Biochemist: What surface does this antibody Fv cover on its target, a bacterial DUF4351 domain-containing protein?

The target sequence is: MPSLAEKLIKQGEKMGEEKGKIEGKQELLIKSLRRKFNITPKEEKTIRSVTDEVKLDAAAEAVLDAKSKDEVLKLLGQ

The starting Fv is: VH: EVQLVQSGAEVKKPGASVKVSCKASGYTSDTAIDHWVRQAPGQGLEWIGGIILEIGYPYYRRKFQGRVTMTADTSTSTVYMELSSLRSEDTAVYYCARAVRGRGSKGFPFYYWGQGTLVTVSS VL: DVQVTQSPSSLSASVGDRVTITCRSSQSIRRLSLNTYLSWYLHKPGKAPQLLIYDTSNRASGVPDRFSGSGSGTDFTLTISSLQPEDFATYYCLQATLFLQTFGQGTKVEIK

Predicted starting complex, target first:
Amino acid sequence: MPSLAEKLIKQGEKMGEEKGKIEGKQELLIKSLRRKFNITPKEEKTIRSVTDEVKLDAAAEAVLDAKSKDEVLKLLGQ
Amino acid sequence: EVQLVQSGAEVKKPGASVKVSCKASGYTSDTAIDHWVRQAPGQGLEWIGGIILEIGYPYYRRKFQGRVTMTADTSTSTVYMELSSLRSEDTAVYYCARAVRGRGSKGFPFYYWGQGTLVTVSS
Amino acid sequence: DVQVTQSPSSLSASVGDRVTITCRSSQSIRRLSLNTYLSWYLHKPGKAPQLLIYDTSNRASGVPDRFSGSGSGTDFTLTISSLQPEDFATYYCLQATLFLQTFGQGTKVEIK
């Protein structure tokens, strides 16, 4: 049976991978919106606060075809 | 109509790097994503990564993370894939492909393909 | 990561045969955040791959109507209703999201 320490290490590794995935999606969305539309520091901070992967992915796909940043930002619940 | 023309075949030694180019001609939409796909002898198609052309944003299959770099030069309509630390298992035909949304598709199907570039890694 | 398995890996058939190829995803937890798209490609030695079917069932321009696609969820099928001499090739499904493209291992269709 794995030790408690081994279980905690594996759990921490899994949590770190999930956090990095969310941060990567935030960064992609920020870079996309910045390049296509420019965004304010306030909008950037708001995007970094969104951890809902469903919203982040919907926004990331939408930004590819979007004609305004508001079309994308509304998908984040903003 | 888009045509993708790739750079010529390369022979490399283990440990070297290779940089393959893919030049597009014809009209292209800002909603295109270019991908790189390879096929080793006797093997199937393997996706390496893609680059969102409008923003120059690359993303890679985890297996290649750290060894591959994709870049785009919009002024010449050219995308590059560089694969480093080559080994014999990297011997393959490398294809670029352009995924496009909006021709009746909801996804990003790979509509256009380059002719392929043979990269041979041998000692 | 997602694994995509085609069946069969190879088959032998005659001109005029009906051919069915299946594609199954190993994804046990569907990610609600990304749309998933299924496409089919034909590949012959020395040539670039060619798009046949996109969005599960739509034929690409110029693709004959003997090719059809169907399926949903994790299971998808490519059917060739009456095999022609030019259809002997390797067929690949591609399961795609915006960020991840996963090819099946391929199905080689050979002349009997």

Structural biologist: A helical face, with Leu28 and Leu64 among basic Lys31, Arg35 and Lys36 and acidic Asp57, Glu61 and Asp65. Numbering runs sequentially along each chain, not by an antibody scheme. All structures and binding effects here are computed, not measured, and may be mistaken.

Biochemist: Suppose I claim heavy-chain E54L makes a better binder than the start. Do you agree?

Structural biologist: Yes, it is predicted to bind far better, and it becomes the parent. Glutamate forms a salt bridge with target Lys36. Leucine instead lies against Arg35 and Lys36, with a backbone hydrogen bond to Arg35; their long carbon stems probably suit a hydrophobic neighbour. The pose also shifts, bringing heavy-chain Ile52 and Ile55 onto target Leu28.

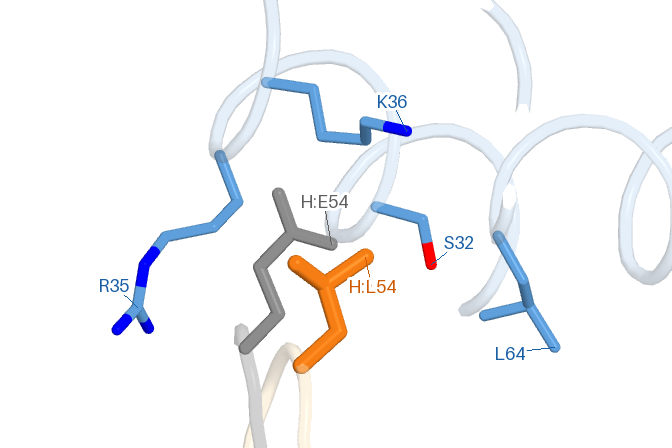
Heavy-chain E54L, old side chain gray and new orange, with target Ser32, Arg35, Lys36 and Leu64 in blue. Throughout, dashed lines are the polar contacts of just the one model drawn; the description keeps to bonds found in a majority of the models.

Biochemist: Is heavy-chain Y57N + light-chain L98H a weaker or stronger partner?

Structural biologist: Far weaker, the prediction says. The parent's tyrosine rests on target Leu28, and its leucine on Ala60 and Glu61. Polar replacements may spoil that packing, but there is no reliable pose to check.

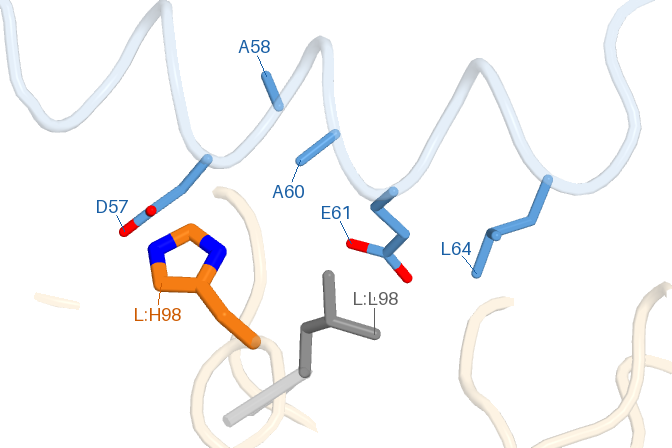
Light-chain L98H, overlaid on the parent's pose, near target Ala60 and Glu61.

Biochemist: Should heavy-chain I33T + light-chain L98H leave binding intact, or change it?

Structural biologist: Expect a large change for the worse. The isoleucine only grazes target Leu64, and again the variant cannot be placed confidently. The shared histidine is a suspect, though no step isolates it.

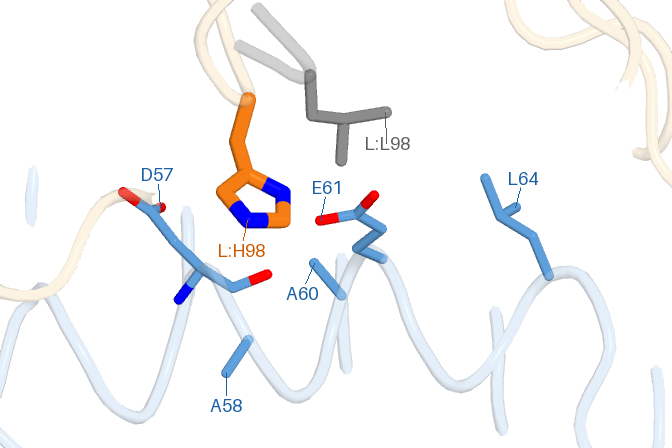
Light-chain L98H, superposed on the parent's pose, with target Asp57, Ala60, Glu61 and Leu64.

Biochemist: Heavy-chain I55V beats the parent: agree or disagree?

Structural biologist: Agree; modelled binding is far better, so it carries forward. Isoleucine reaches target Leu28, Lys31 and Arg35, while valine keeps only Lys31. Light-chain Phe99 gains target Lys25, and light-chain Asn35 loses its hydrogen bond to Glu61. A smaller side chain may ease the fit, but the contacts don't explain so large a gain.

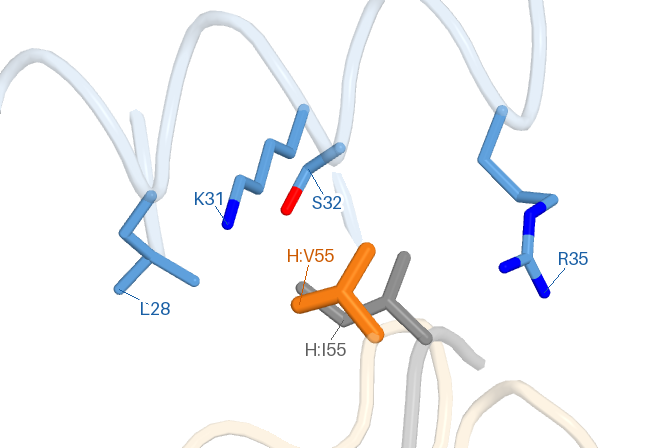
Heavy-chain I55V beside target Leu28, Lys31, Ser32 and Arg35.

Biochemist: Does heavy-chain F108E weaken or strengthen the pairing?

Structural biologist: It is predicted to weaken it greatly. Phenylalanine sits against target Glu61 and Leu64, whereas glutamate hardly reaches Leu64. A negative charge near Glu61 is probably unwelcome.

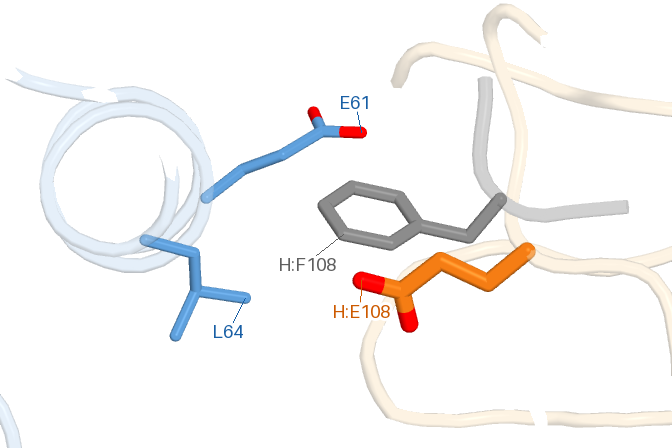
Heavy-chain F108E with target Glu61 and Leu64.

Biochemist: Would heavy-chain Y57K + light-chain F99L change binding?

Structural biologist: Yes, computed binding is much worse. Both original rings cover target Leu28, and the phenylalanine also meets Lys25 and Asp57. Their replacements merely brush Leu28. Lost packing is the likely cost, though I can't divide it between them.

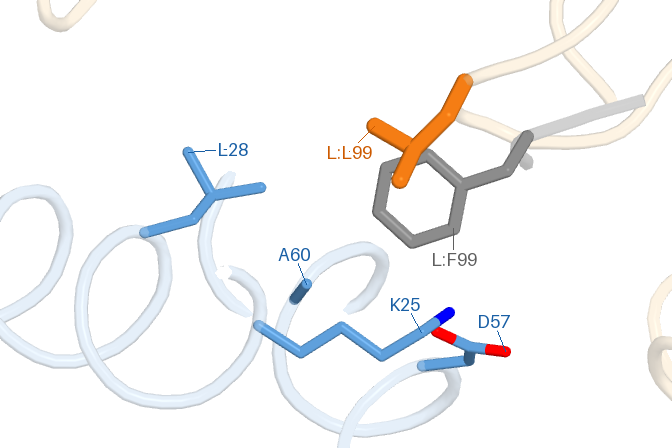
Light-chain F99L near target Lys25, Leu28 and Asp57.

Biochemist: Say heavy-chain T31V + light-chain F99E is the better binder. Agreed?

Structural biologist: No, it is predicted to be far worse. In the parent, threonine contacts target Leu64 and phenylalanine spans Lys25, Leu28 and Asp57. Glutamate might repel Asp57, but without a dependable pose that is conjecture.

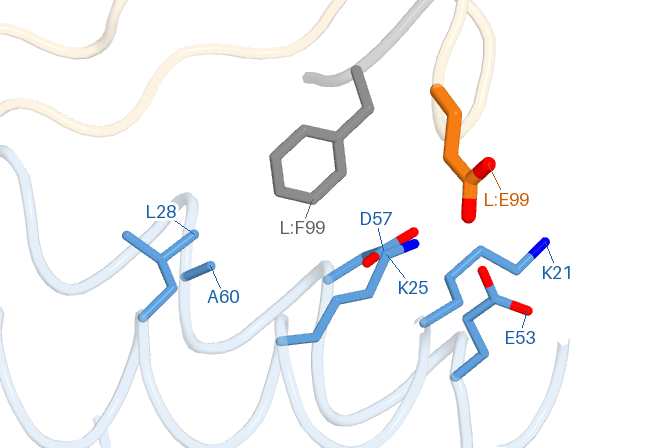
Light-chain F99E, laid onto the parent's pose, near target Lys25, Leu28 and Asp57.

Biochemist: Weaker or stronger with heavy-chain L54H + light-chain N35H?

Structural biologist: Much weaker, as modelled. The leucine touches target Ser32, Arg35, Lys36 and Leu64; histidine retains only Arg35, without the backbone hydrogen bond. Light-chain position 35 contacts target Glu61 either way, which points toward the heavy-chain mutation without proving it responsible.

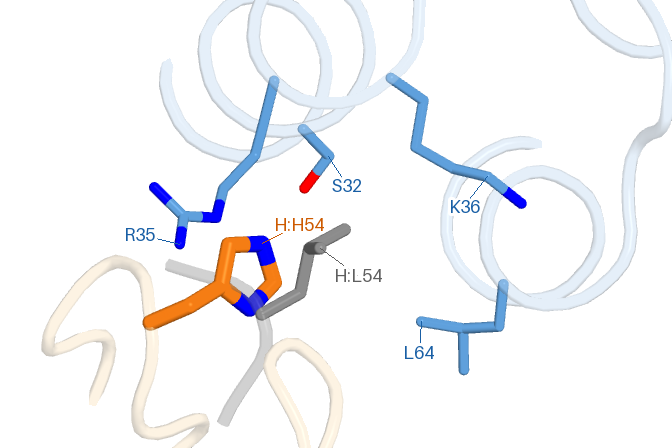
Heavy-chain L54H among target Ser32, Arg35, Lys36 and Leu64.

Biochemist: Does light-chain Y37D preserve binding or alter it?

Structural biologist: It alters predicted binding for the worse. Tyrosine leans on target Glu61 and hydrogen-bonds to it. Aspartate puts a like charge there, and heavy-chain Arg101 loses its salt bridge to Glu61, so the disturbance seems to spread.

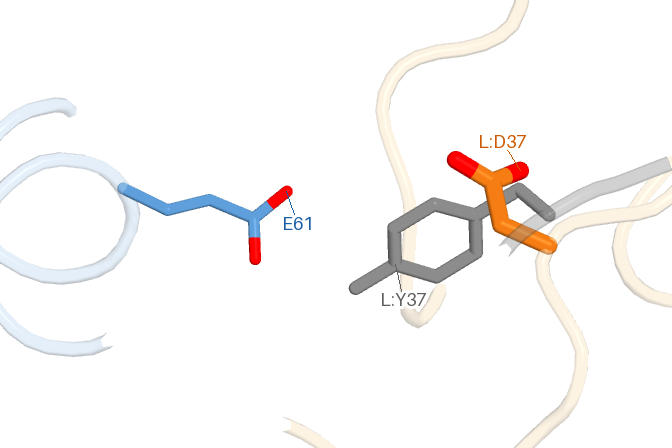
Light-chain Y37D beside target Glu61.

Biochemist: Would you agree that heavy-chain I52V + R101E improves on the parent?

Structural biologist: No, the prediction is far worse. Arginine forms salt bridges with target Glu61 and Asp65; glutamate loses both and probably repels Asp65. Valine also gives up isoleucine's contact with target Leu28, so both mutations may contribute.

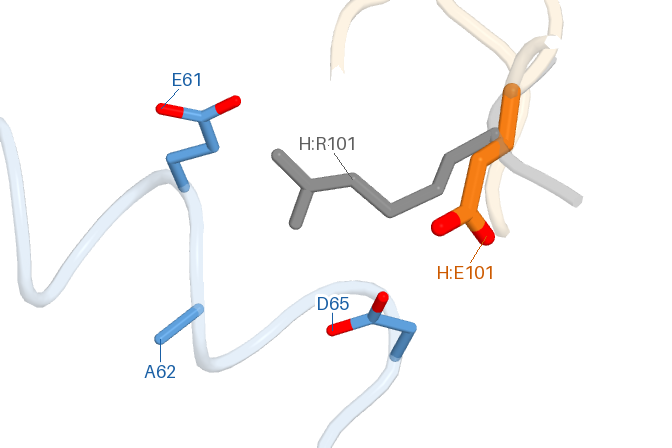
Heavy-chain R101E with target Glu61, Ala62 and Asp65.

Biochemist: Is heavy-chain L54M + light-chain L34V stronger or weaker?

Structural biologist: Neither, by prediction, so the parent stays. Methionine, also hydrophobic and long enough, still covers target Ser32, Arg35 and Lys36. The light-chain valine keeps leucine's contact with target Val54.

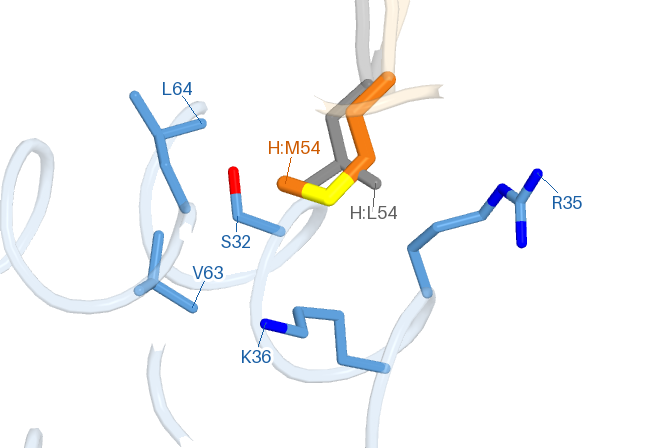
Heavy-chain L54M near target Ser32, Arg35 and Lys36.

Biochemist: Should I expect light-chain L32Y to change binding or leave it intact?

Structural biologist: Expect it to stay intact. Neither side chain makes lasting contact with the target, and the parent stands.

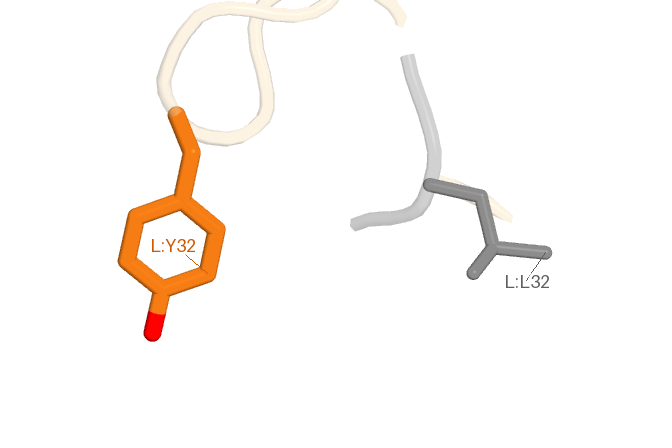
Light-chain L32Y, with the parent laid onto the new pose and no target residue close enough to draw.

Biochemist: Light-chain L34V alone binds better: agree or disagree?

Structural biologist: Disagree; it is modelled as about equal and isn't kept. Here valine loses touch with target Val54, suggesting that contact matters little.

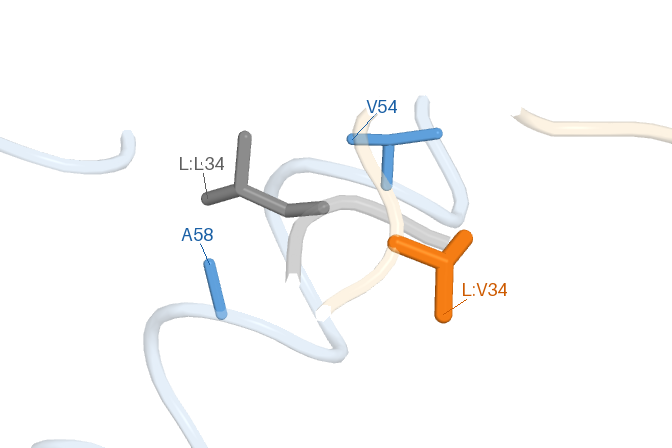
Light-chain L34V with target Val54 and Ala58.

Biochemist: Does heavy-chain F108L make a weaker or stronger partner?

Structural biologist: Predicted binding is about the same, so phenylalanine remains. Leucine only skims target Leu64 and leaves Glu61, which regains its hydrogen bond from light-chain Asn35. Heavy-chain F108E loses similar packing, so its penalty probably reflects charge more than the missing ring.

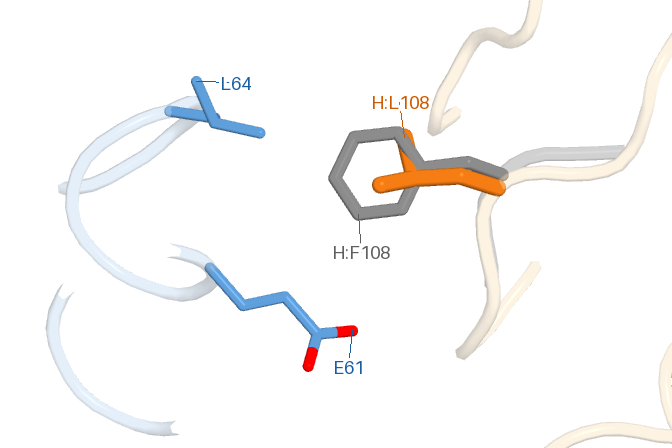
Heavy-chain F108L beside target Glu61 and Leu64.

Biochemist: Is binding intact or changed with heavy-chain T31G + light-chain S33G?

Structural biologist: Changed for the better in the prediction, and both carry forward. The heavy-chain glycine gives up most of threonine's contact with target Leu64. The light-chain glycine grazes target Val54, where serine has no steady contact. Light-chain Leu34 now meets target Asp57, and light-chain Asn35 hydrogen-bonds to Glu61. Glycines may let the loops settle, but neither earns the credit alone.

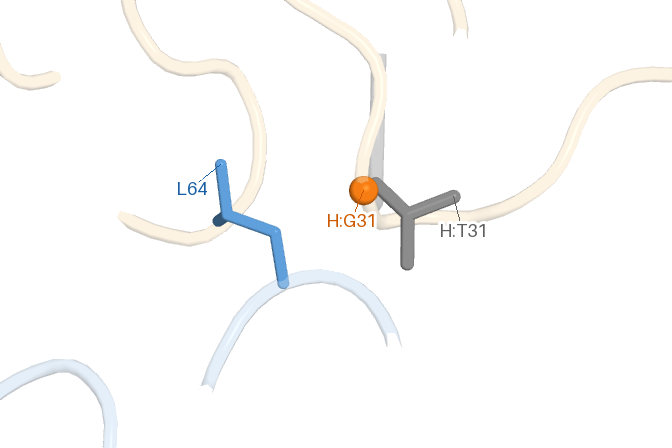
Heavy-chain T31G near target Leu64.

Biochemist: Suppose I say heavy-chain G31F outdoes this parent.

Structural biologist: I disagree; computed binding is far worse. Unlike glycine, the ring presses on target Leu64 and Asp65, but heavy-chain Ile33 and Leu54 both lose Leu64. The added bulk seems to displace its neighbours.

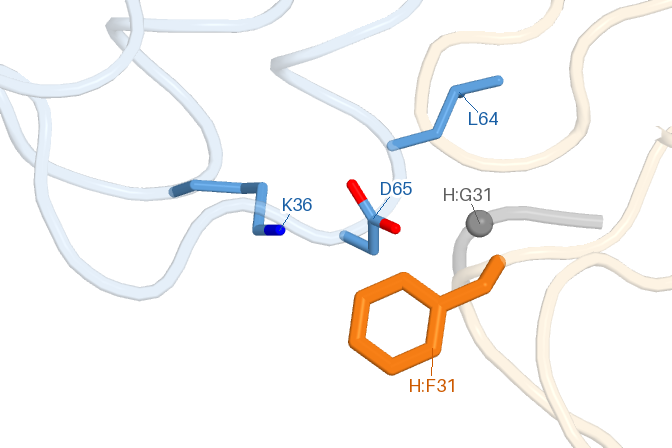
Heavy-chain G31F with target Lys36, Leu64 and Asp65.

Biochemist: Is heavy-chain L54V + light-chain Y37K weaker or stronger?

Structural biologist: Far weaker, as predicted. Valine makes a backbone hydrogen bond to target Arg35 but lacks leucine's broad packing. Lysine, despite its complementary charge, fails to replace tyrosine on target Glu61, and heavy-chain Arg101 loses its salt bridge there. Either mutation could be responsible.

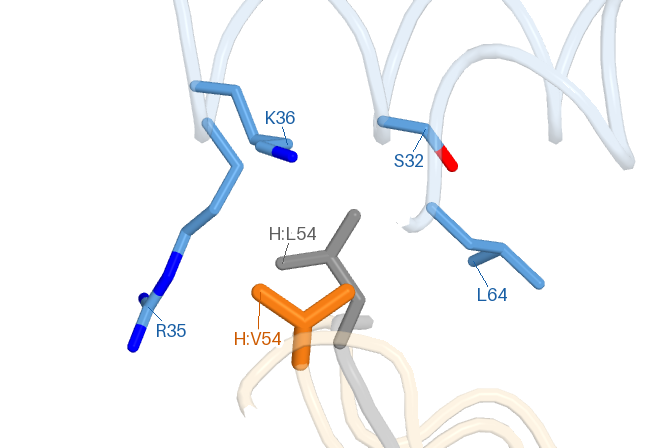
Heavy-chain L54V near target Ser32, Arg35, Lys36 and Leu64.

Biochemist: Which design comes out best overall?

Structural biologist: The one with heavy-chain T31G + E54L + I55V and light-chain S33G. It is predicted to bind far better than the start, with a confidently modelled interface.

Its sequence is: VH: EVQLVQSGAEVKKPGASVKVSCKASGYTSDGAIDHWVRQAPGQGLEWIGGIILLVGYPYYRRKFQGRVTMTADTSTSTVYMELSSLRSEDTAVYYCARAVRGRGSKGFPFYYWGQGTLVTVSS VL: DVQVTQSPSSLSASVGDRVTITCRSSQSIRRLGLNTYLSWYLHKPGKAPQLLIYDTSNRASGVPDRFSGSGSGTDFTLTISSLQPEDFATYYCLQATLFLQTFGQGTKVEIK

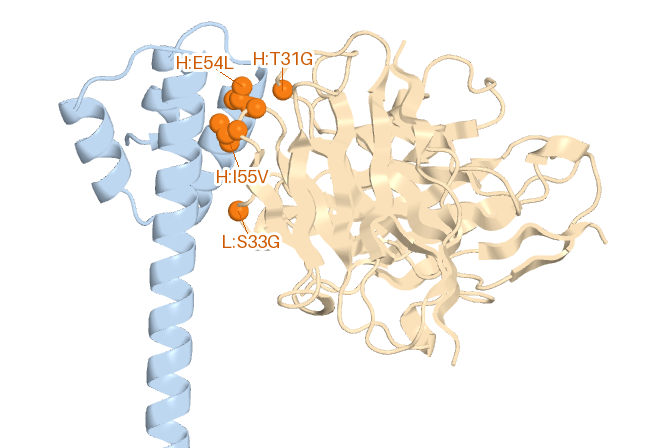
The whole final complex, target pale blue and binder pale orange, with side chains that differ from the start as orange spheres.

Biochemist: So what does this target want from a binder?

Structural biologist: The predictions favor leucine, or perhaps methionine, at heavy-chain 54 against target Arg35 and Lys36, and the compact valine at heavy-chain 55 against Lys31. They favor covering target Leu28 with heavy-chain Ile52 and two rings, heavy-chain Tyr57 and light-chain Phe99. Around target Glu61, they favor a positive charge from heavy-chain Arg101, which also pairs with Asp65, a hydrogen bond from light-chain Tyr37, and hydrophobic residues at heavy-chain 108 and light-chain 98. Glycines at heavy-chain 31 and light-chain 33 are favored as a pair.

They disfavor acidic side chains facing target Glu61 and Asp65, bulk at heavy-chain 31 and, on evidence from paired mutations only, losing the rings over target Leu28 or placing histidine at light-chain 98.